# Tuning an antibody Fv against a DUF4440 protein

The starting design is an antibody Fv set against the strands, and an adjoining helix, of a DUF4440 domain-containing protein from Acidobacteriota. The structures and binding effects described here are computed, not measured.

Target sequence: MATTPSYDNGREEIRLLVKKINDAWLDCPPQKIAAILGQYFDDEIVMKGAAFKNMGRGKSMCIKSYQDFVQQADIRECTISEPDIDIFDDTATATYSWDMVYTMNRKTYHEGGYDLFVFARKQGRWLAVWRAVLPGSRLEQLKAVPHY

Starting design: VH: DVQLQESGPSLVKPSQTLSLTCSVTGDTKRIVQLSWIRKFPGNRLEYMGYVFKNGRIKYNPSLKSRISITRDTSKNQYYLDLNSVTTEDTATYYCANGLLSYWGQGTLVTVSA VL: DIVLTQSPATLSVTPGNSVSLSCRASQSVGNALHWYQQKSHESPRLLIKAASTLQSGIPSRFSGSGSGTDFTLSINSVETEDFGMYFCQQDVTGIGTFGGGTKLEIK

A model of the two together, with the target as the first chain:
């Protein structure tokens, strides 16, 4: 299906933004993460975890979750898929999977999951306003849960 | 897919510095930790050290006074320097990712006068 | 310093039979124990990670078990391409160590 140049440009902007967010926590020293991510996160970003539990609100808390993880874990392997991006005027969604092997507290974990970001264009720039981190293995287990 | 390849001299004289490069191509996002391992004659493997993309490093204590691992993420290259080499440093040198699931082909470095 | 002791040093097997290779750690490594295969003139290949997790692309005849100090790599119905060296490796606290290896050879 053909898309318009404006839609394609918007998708590329969001793709680059997702890349910058993930490069920050994977590639940069932990003490630099706040300055980099602070450019991309709305001050009131909402965070959700497994089963969409409310994990909090605020740029500082969201950034701290990235910092805490990379300070506690030796990431042995990390694969992040290309994001699937939809644009709705001044709102965008990006979804992608991740798979990690990491060692923390003398134990090696192999975990997979999904990130969902919602971005809003505010005063001419895209900012992340909403994030969910959903475990992939728990999503498979949730398939056995009755639907309503 | 990701590919790792070691390059550098195959012969180094005693007391000199052994310098190797690991070049990462393909899906370079898969490499978040780059490790150096060597295999001595007789099939003994030694984990030399590693560097994360975020700059954190760890070295094998037996090599700590002689080893340096650095990186240039813009080039997707990682570097090993081993100072003051002796004939006991003759080995095949490998670079690998953090889980050691992706390995280079290895490069034999002989230390000889 | 965590020492990994692999046994036996050499294991002779007729293709089609099953084998088990042992790795014993001098102190607990939890599940941070990994298994590798290395054939002549090749780089090592990861088989099992985190004691029991089969690496993608590795045949299901390979399996791993154990935790703490005692670990086993099992190969059900050994095939001719399985002959070579097998190493265990631990990385529980960063810089890992390797076992001395087990040579799997045709009987």
């Amino acid at each position: 299906m053909a898309t318009t140049p404006s839609y394609d440009n918007g998708r590329e902007e969001i793709r680059l933004l997702v890349k910058k967010i993930n490069d920050a926590w994977l590639d940069c020293p932990p003490q630099k993460i706040a300055a980099i991510l602070g450019q991309y996160f709305d001050d009131e970003i909402v965070m959700k975890g497994a089963a969409f539990k409310n994990m909090g609100r605020g740029k500082s808390m969201c950034i701290k979750s990235y910092q805490d993880f990379v300070q506690q874990a030796d990431i042995r392997e990390c694969t992040i898929s290309e994001p699937d991006i939809d644009i709705f005027d001044d709102t965008a969604t990006a979804t992608y999977s991740w798979d990690m092997v990491y060692t923390m507290n003398r134990k090696t974990y192999h975990e997979g999951g999904y990130d969902l970001f919602v971005f809003a264009r505010k005063q001419g720039r895209w900012l992340a306003v909403w994030r969910a981190v959903l475990p992939g293995s728990r999503l498979e287990q949730l398939k056995a849960v009755p639907h309503y | 897919d990701v590919q790792l390849q070691e390059s550098g001299p195959s012969l180094v004289k005693p007391s000199q510095t052994l310098s190797l490069t690991c070049s990462v191509t393909g899906d370079t996002k898969r490499i978040v930790q780059l490790s150096w391992i060597r295999k001595f004659p007789g099939n003994r493997l030694e984990y030399m050290g590693y560097v994360f993309k975020n700059g954190r490093i760890k070295y094998n204590p037996s090599l700590k006074s002689r080893i340096s691992i650095t990186r240039d993420t813009s080039k997707n290259q990682y570097y090993l320097d081993l100072n003051s080499v002796t004939t006991e440093d003759t080995a095949t040198y490998y670079c690998a990712n953090g889980l050691l699931s992706y390995w280079g082909q290895g490069t034999l470095v002989t230390v000889s006068a | 310093d965590i020492v990994l002791t692999q046994s036996p040093a050499t294991l002779s097997v007729t293709p089609g039979n099953s084998v088990s290779l042992s790795c014993r750690a001098s102190q607990s490594v939890g599940n941070a124990l990994h298994w590798y295969q290395q054939k002549s003139h090749e780089s090592p290949r990861l088989l099992i990670k985190a004691a029991s997790t089969l690496q993608s692309g590795i045949p299901s005849r390979f399996s791993g078990s154990g935790s703490g100090t005692d670990f086993t790599l099992s190969i059900n119905s050994v095939e001719t391409e399985d002959f070579g060296m097998y190493f265990c490796q631990q990385d529980v606290t960063g810089i890992g160590t390797f076992g001395g290896g087990t040579k799997l050879e045709i009987k």

Numbering is sequential along each chain. Heavy-chain CDR-H1 and CDR-H3 meet the target strand around R76 and E77, while CDR-H2 reaches target D27, C28 and D74. The light chain touches target R76, R106, T108 and H110. Each variant is made from, and compared with, the working design, meaning the best so far.

## 1. Light-chain D91G

When introduced into this binder, D91G has no predicted effect on binding. The CDR-L3 aspartate lies against target R76 and forms a salt bridge with it. Glycine keeps only the backbone hydrogen bond, so the side chain appears dispensable. The working design retains D91.

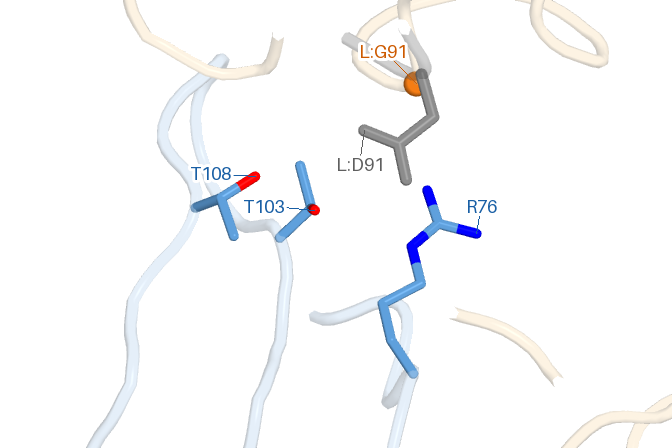
Light-chain D91G near target R76, T103 and T108, with the old side chain gray, the new one orange and target residues blue. Dashes in these pictures mark polar contacts in a single prediction; the discussion ignores those that don't recur across predictions.

## 2. Heavy-chain K53R and K58Y

This variant improves predicted binding and becomes the working design. In CDR-H2, K53 pairs with target D27. Arginine, with its broad guanidinium group, bridges both D23 and D27 and rests against L26 on the same helix. Y58 grazes target D74, where lysine makes no lasting contact. Heavy-chain N54 also gains a backbone hydrogen bond to target L26. Arginine offers the clearer explanation, but neither replacement is tested alone.

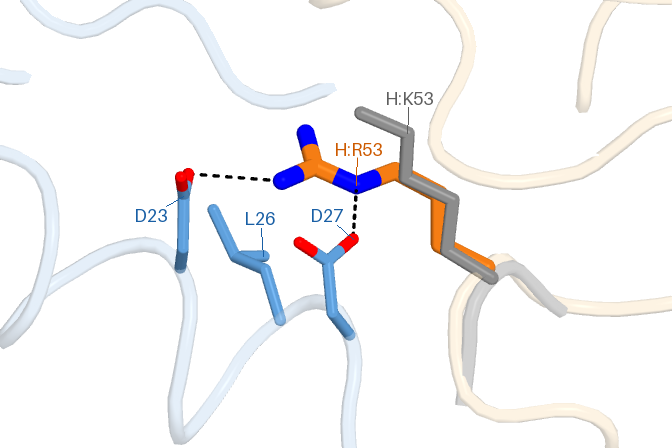
Heavy-chain K53R beside target D23, L26 and D27.

## 3. Light-chain V92L

After V92L, the binder is predicted to bind more loosely, so valine stays. Both side chains lie against target R106, and the contacts do not explain the loss. The shorter, beta-branched valine may suit CDR-L3 better.

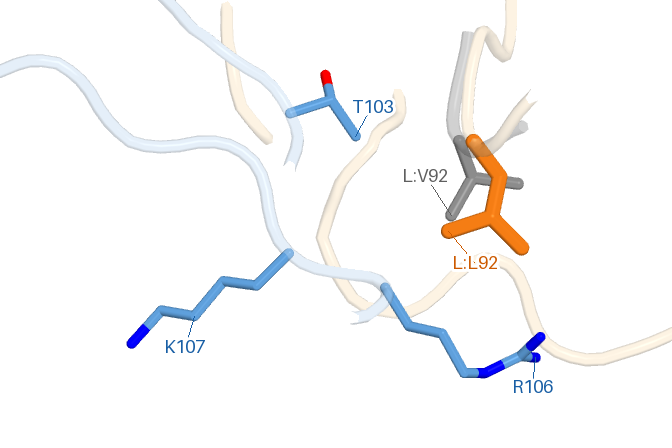
Light-chain V92L near target T103, R106 and K107.

## 4. Heavy-chain S101T

With S101T in place, predicted binding is about the same, and serine is kept. Either hydroxyl hydrogen-bonds to target E77. The extra methyl group in CDR-H3 seems to fit without adding anything.

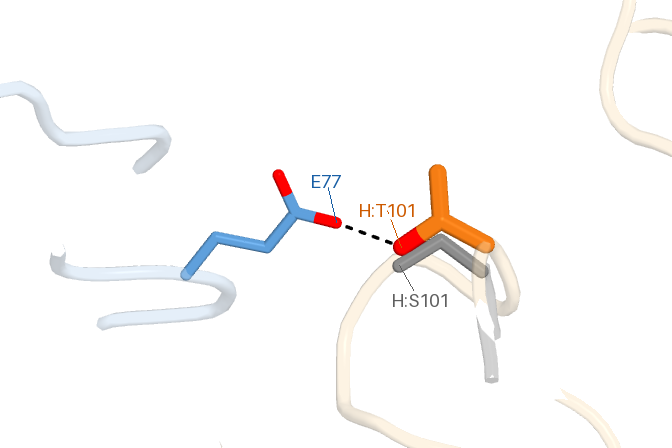
Heavy-chain S101T beside target E77.

## 5. Light-chain V29I

V29I has no clear effect on predicted binding and is set aside. Both residues only brush target R106 from CDR-L1. Elsewhere, light-chain H34 gains contact with target T108, while heavy-chain K29 loses a salt bridge to target D27.

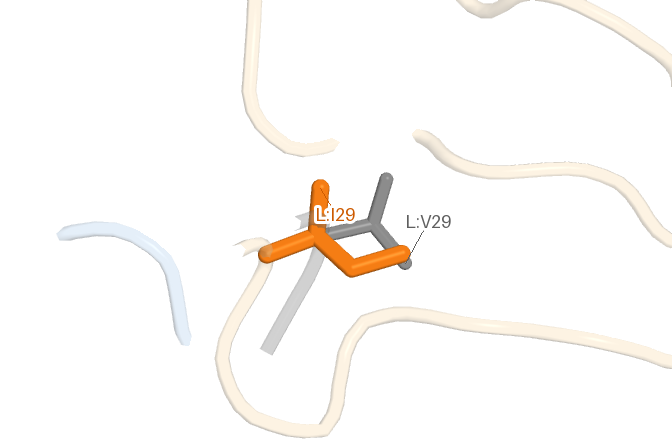
Light-chain V29I, with no target residue close enough to be drawn.

## 6. Light-chain N31Q

The N31Q variant sharply reduces predicted binding and is dropped. Asparagine rests against target T108 and hydrogen-bonds to its backbone, whereas glutamine holds no contact. Hydrogen bonds from light-chain S28 and heavy-chain N54 and S101 also disappear. One extra methylene probably misplaces the amide and unsettles the wider interface.

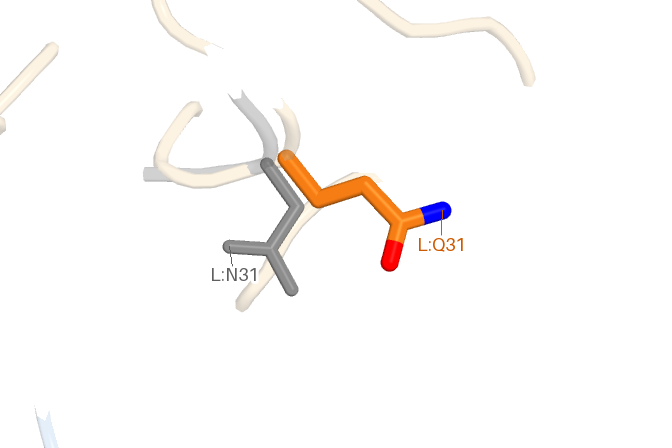
Light-chain N31Q, with the old binder laid onto the new pose and no target residue close enough to be drawn.

## 7. Heavy-chain F52L

After F52L, the binder is expected to bind much as before, and phenylalanine stays. The CDR-H2 ring lies against target D74, while leucine only skims D74 and I75. Close aromatic packing seems unnecessary here.

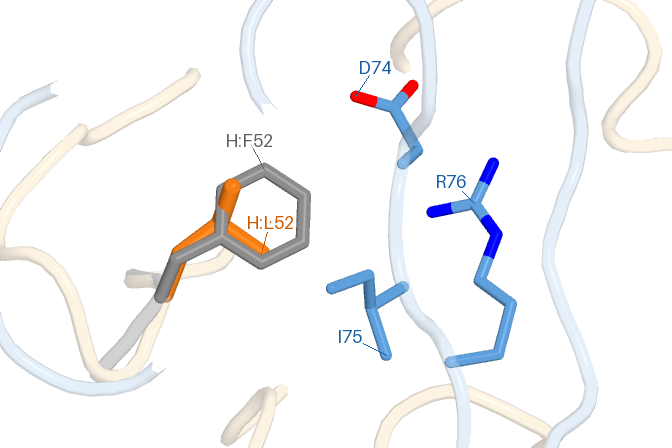
Heavy-chain F52L near target D74, I75 and R76.

## 8. Heavy-chain Q33N

With Q33N in place, the binder is expected to bind less well, so glutamine is retained. Q33 in CDR-H1 hydrogen-bonds to target R76, but asparagine only grazes I75 and R76, presumably because it is too short. Among other shifts, heavy-chain R56 loses its salt bridge to target D74.

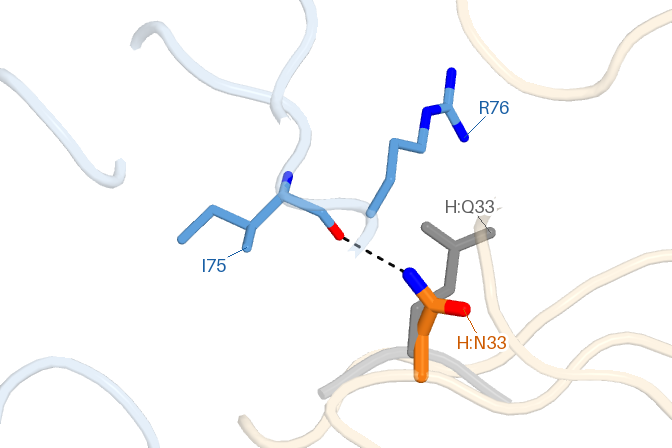
Heavy-chain Q33N beside target I75 and R76.

## 9. Heavy-chain N54T and L99R

Together, N54T and L99R severely impair predicted binding and are discarded. In the working design, N54 sits against target D27 and C28, with a backbone hydrogen bond to L26. L99 covers target E77 and V101. The variant cannot be placed reliably on the target. Branching at 54 or a bulky charge at 99 could be responsible.

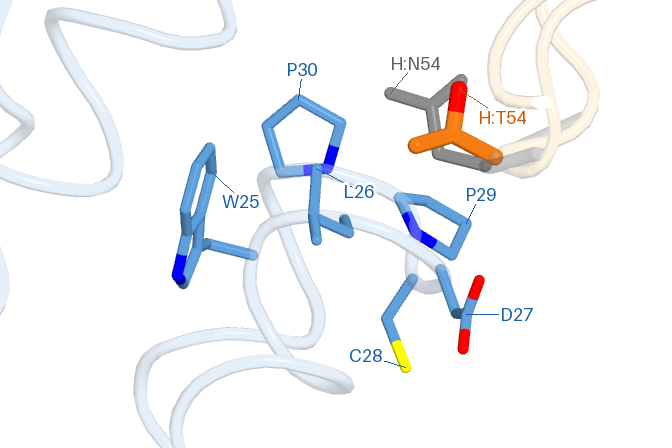
Heavy-chain N54T near the target stretch from W25 to P30.

## 10. Heavy-chain N97Y

The N97Y variant improves predicted binding and becomes the working design. By this stage N97 only brushes target E77, and tyrosine makes no lasting target contact, so the benefit is probably indirect.

The ring may reshape CDR-H3 and the neighboring CDR-H1. Heavy-chain V32 and Q33 gain packing against target C78 and R76, respectively, although heavy-chain L99 loses packing against target E77. Heavy-chain K29 moves from target D27 and the like-charged K19 to pair with E82.

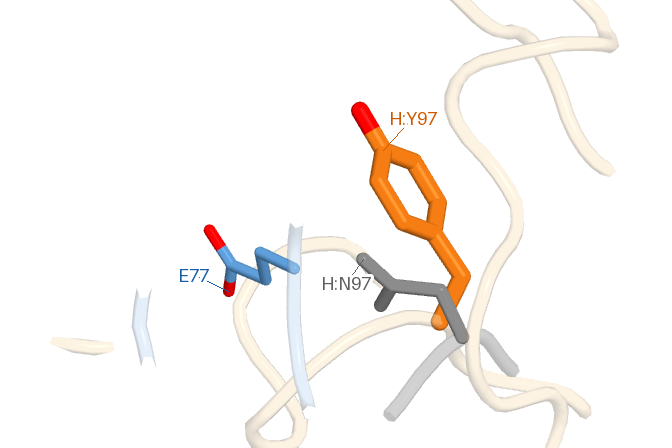
Heavy-chain N97Y near target E77.

## 11. Light-chain K49D

After K49D, the binder is predicted to bind far more loosely, and lysine stays. At this framework position, both residues lie against target H110 and hydrogen-bond to it, so local contacts do not explain the drop. A negative charge may be unwelcome near target E77. The salt bridge between heavy-chain K29 and target E82 is also lost.

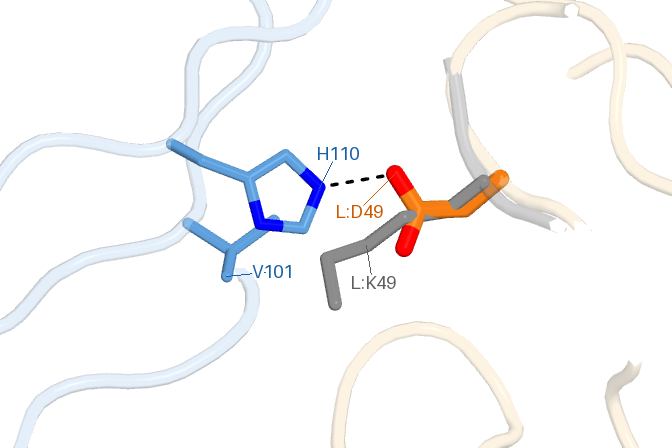
Light-chain K49D near target V101 and H110.

## 12. Heavy-chain R56I

With R56I in place, predicted binding changes little, and arginine is kept. Isoleucine gives up the CDR-H2 salt bridge to target D74 and finds no other partner. Heavy-chain Q33 loses its hydrogen bond to target R76, while the light-chain D91 backbone gains one. The D74 bridge appears optional.

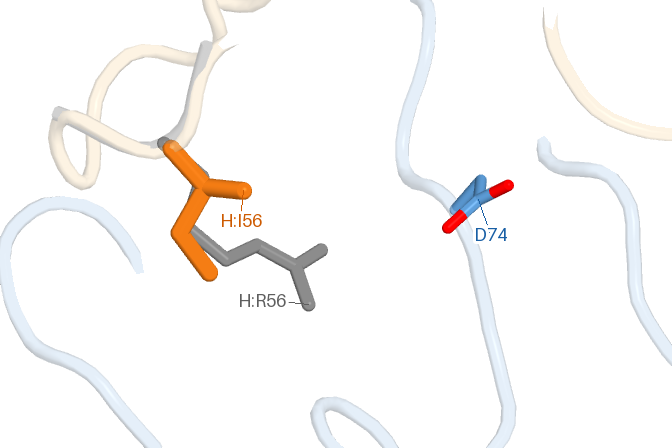
Heavy-chain R56I near target D74.

## 13. Heavy-chain R56Y and G98S

This pair greatly impairs predicted binding and is not carried forward. Y56 abandons target D74 to meet P29 and P30 and hydrogen-bond to Q31. In CDR-H3, G98 only grazes target R76 and E77, whereas serine bonds to the R76 backbone and presses against E77.

Against these gains, heavy-chain L99 loses its backbone hydrogen bond to target E77, and heavy-chain K29 leaves target E82. Crowding at 98 is plausible, but the two replacements cannot be separated.

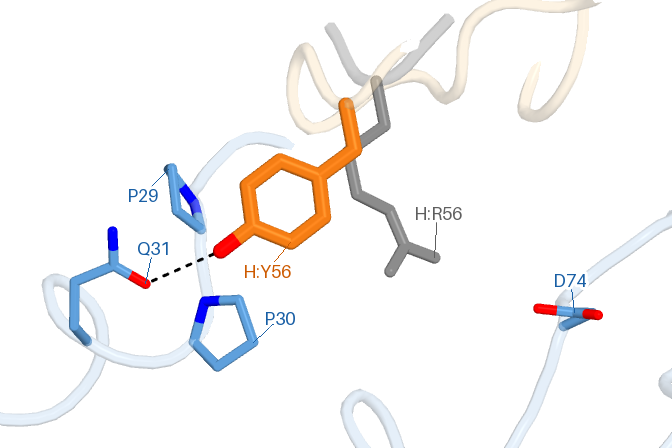
Heavy-chain R56Y near target P29, P30, Q31 and D74.

## 14. Heavy-chain G98M

The G98M variant markedly reduces predicted binding, so glycine stays. Methionine rests against target E77, and light-chain K49 gains a salt bridge to that residue. Yet the heavy-chain L99 backbone bond and K29 salt bridge again disappear. Both side chains tried at 98 accompany these losses, suggesting that glycine lets the loop sit properly against the strand.

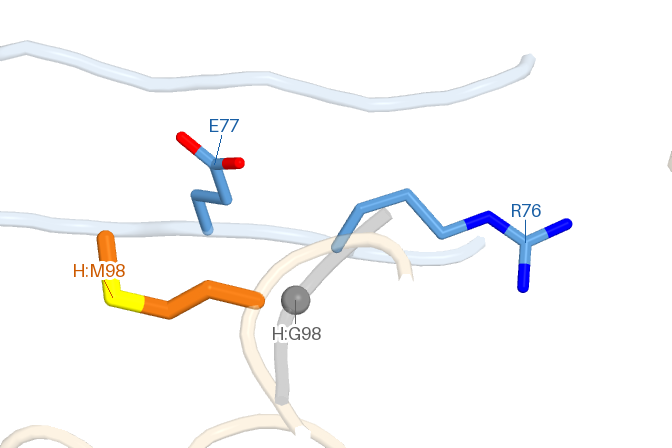
Heavy-chain G98M beside target R76 and E77.

## 15. Light-chain N31D and S52D

After N31D and S52D, the binder is expected to bind much more loosely, and neither is kept. D31 preserves the hydrogen bond to the target T108 backbone and adds a salt bridge to K107. Position 52 in CDR-L2 makes no lasting contact as either residue. The contacts neither explain the loss nor show which replacement causes it.

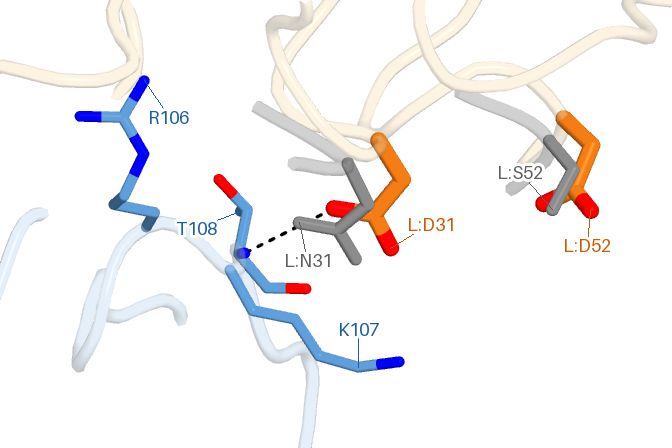
Light-chain N31D and S52D near target R106, K107 and T108.

## 16. Light-chain G30D

With G30D in place, the binder is expected to bind better, and this variant becomes the working design. Glycine in CDR-L1 only skims target R106. Aspartate lies against that arginine and forms a salt bridge, apparently supplying a complementary charge without disturbing other contacts.

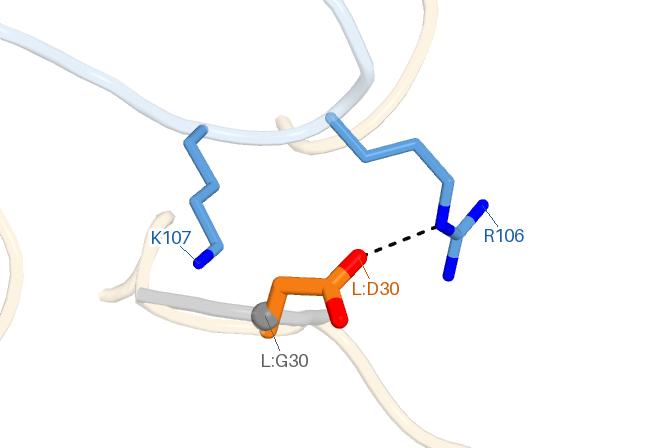
Light-chain G30D beside target R106 and K107.

## 17. Heavy-chain S101Y

S101Y severely impairs predicted binding and is discarded. Serine hydrogen-bonds to target E77, but the tyrosine variant has no dependable placement on the target. Since threonine is tolerated, the likely problem is size: the ring adds bulk and carries the hydroxyl much farther out.

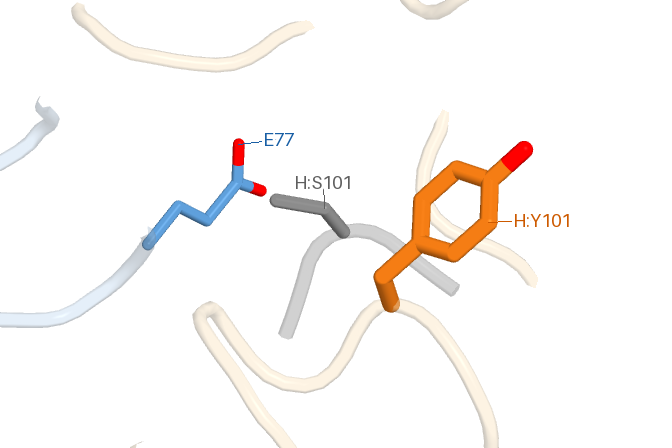
Heavy-chain S101Y near target E77.

## The final design

The best design carries heavy-chain K53R, K58Y and N97Y with light-chain G30D. It is predicted to bind far better than the starting design, and its interface is modelled with confidence.

Final design: VH: DVQLQESGPSLVKPSQTLSLTCSVTGDTKRIVQLSWIRKFPGNRLEYMGYVFRNGRIYYNPSLKSRISITRDTSKNQYYLDLNSVTTEDTATYYCAYGLLSYWGQGTLVTVSA VL: DIVLTQSPATLSVTPGNSVSLSCRASQSVDNALHWYQQKSHESPRLLIKAASTLQSGIPSRFSGSGSGTDFTLSINSVETEDFGMYFCQQDVTGIGTFGGGTKLEIK

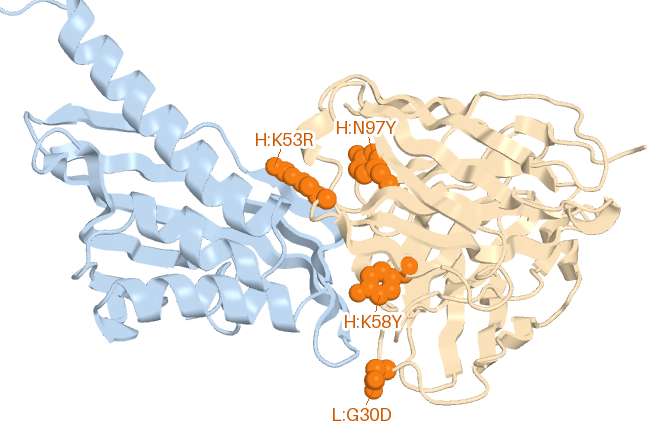
The final complex, with the target pale blue, the binder pale orange and side chains that differ from the start shown as orange spheres.

## What this target wants from a binder

The predictions favor complementary charges on either side of the site. Heavy-chain R53, introduced alongside Y58, spans target D23 and D27, and light-chain D30 meets target R106.

Along the target's R76–E77 strand, they favor a good fit from the heavy chain: glutamine's reach at 33, glycine at 98 and a small hydroxyl at 101, with Y97 apparently helping indirectly. Heavy-chain N54 and L99 are best left in place, though they are only tested together. In the light chain, the preferred residues are N31 at the target T108 backbone, V92 against target R106 and K49 beside target H110.

The predictions disfavor bulk at heavy-chain 98 or 101, a shorter amide at heavy-chain 33, a longer one at light-chain 31, and an acid at light-chain 49. Heavy-chain 52 and 56 and light-chain 29 and 91 each tolerate a replacement. Extra contacts alone do not ensure better predicted binding, especially when they displace existing backbone hydrogen bonds.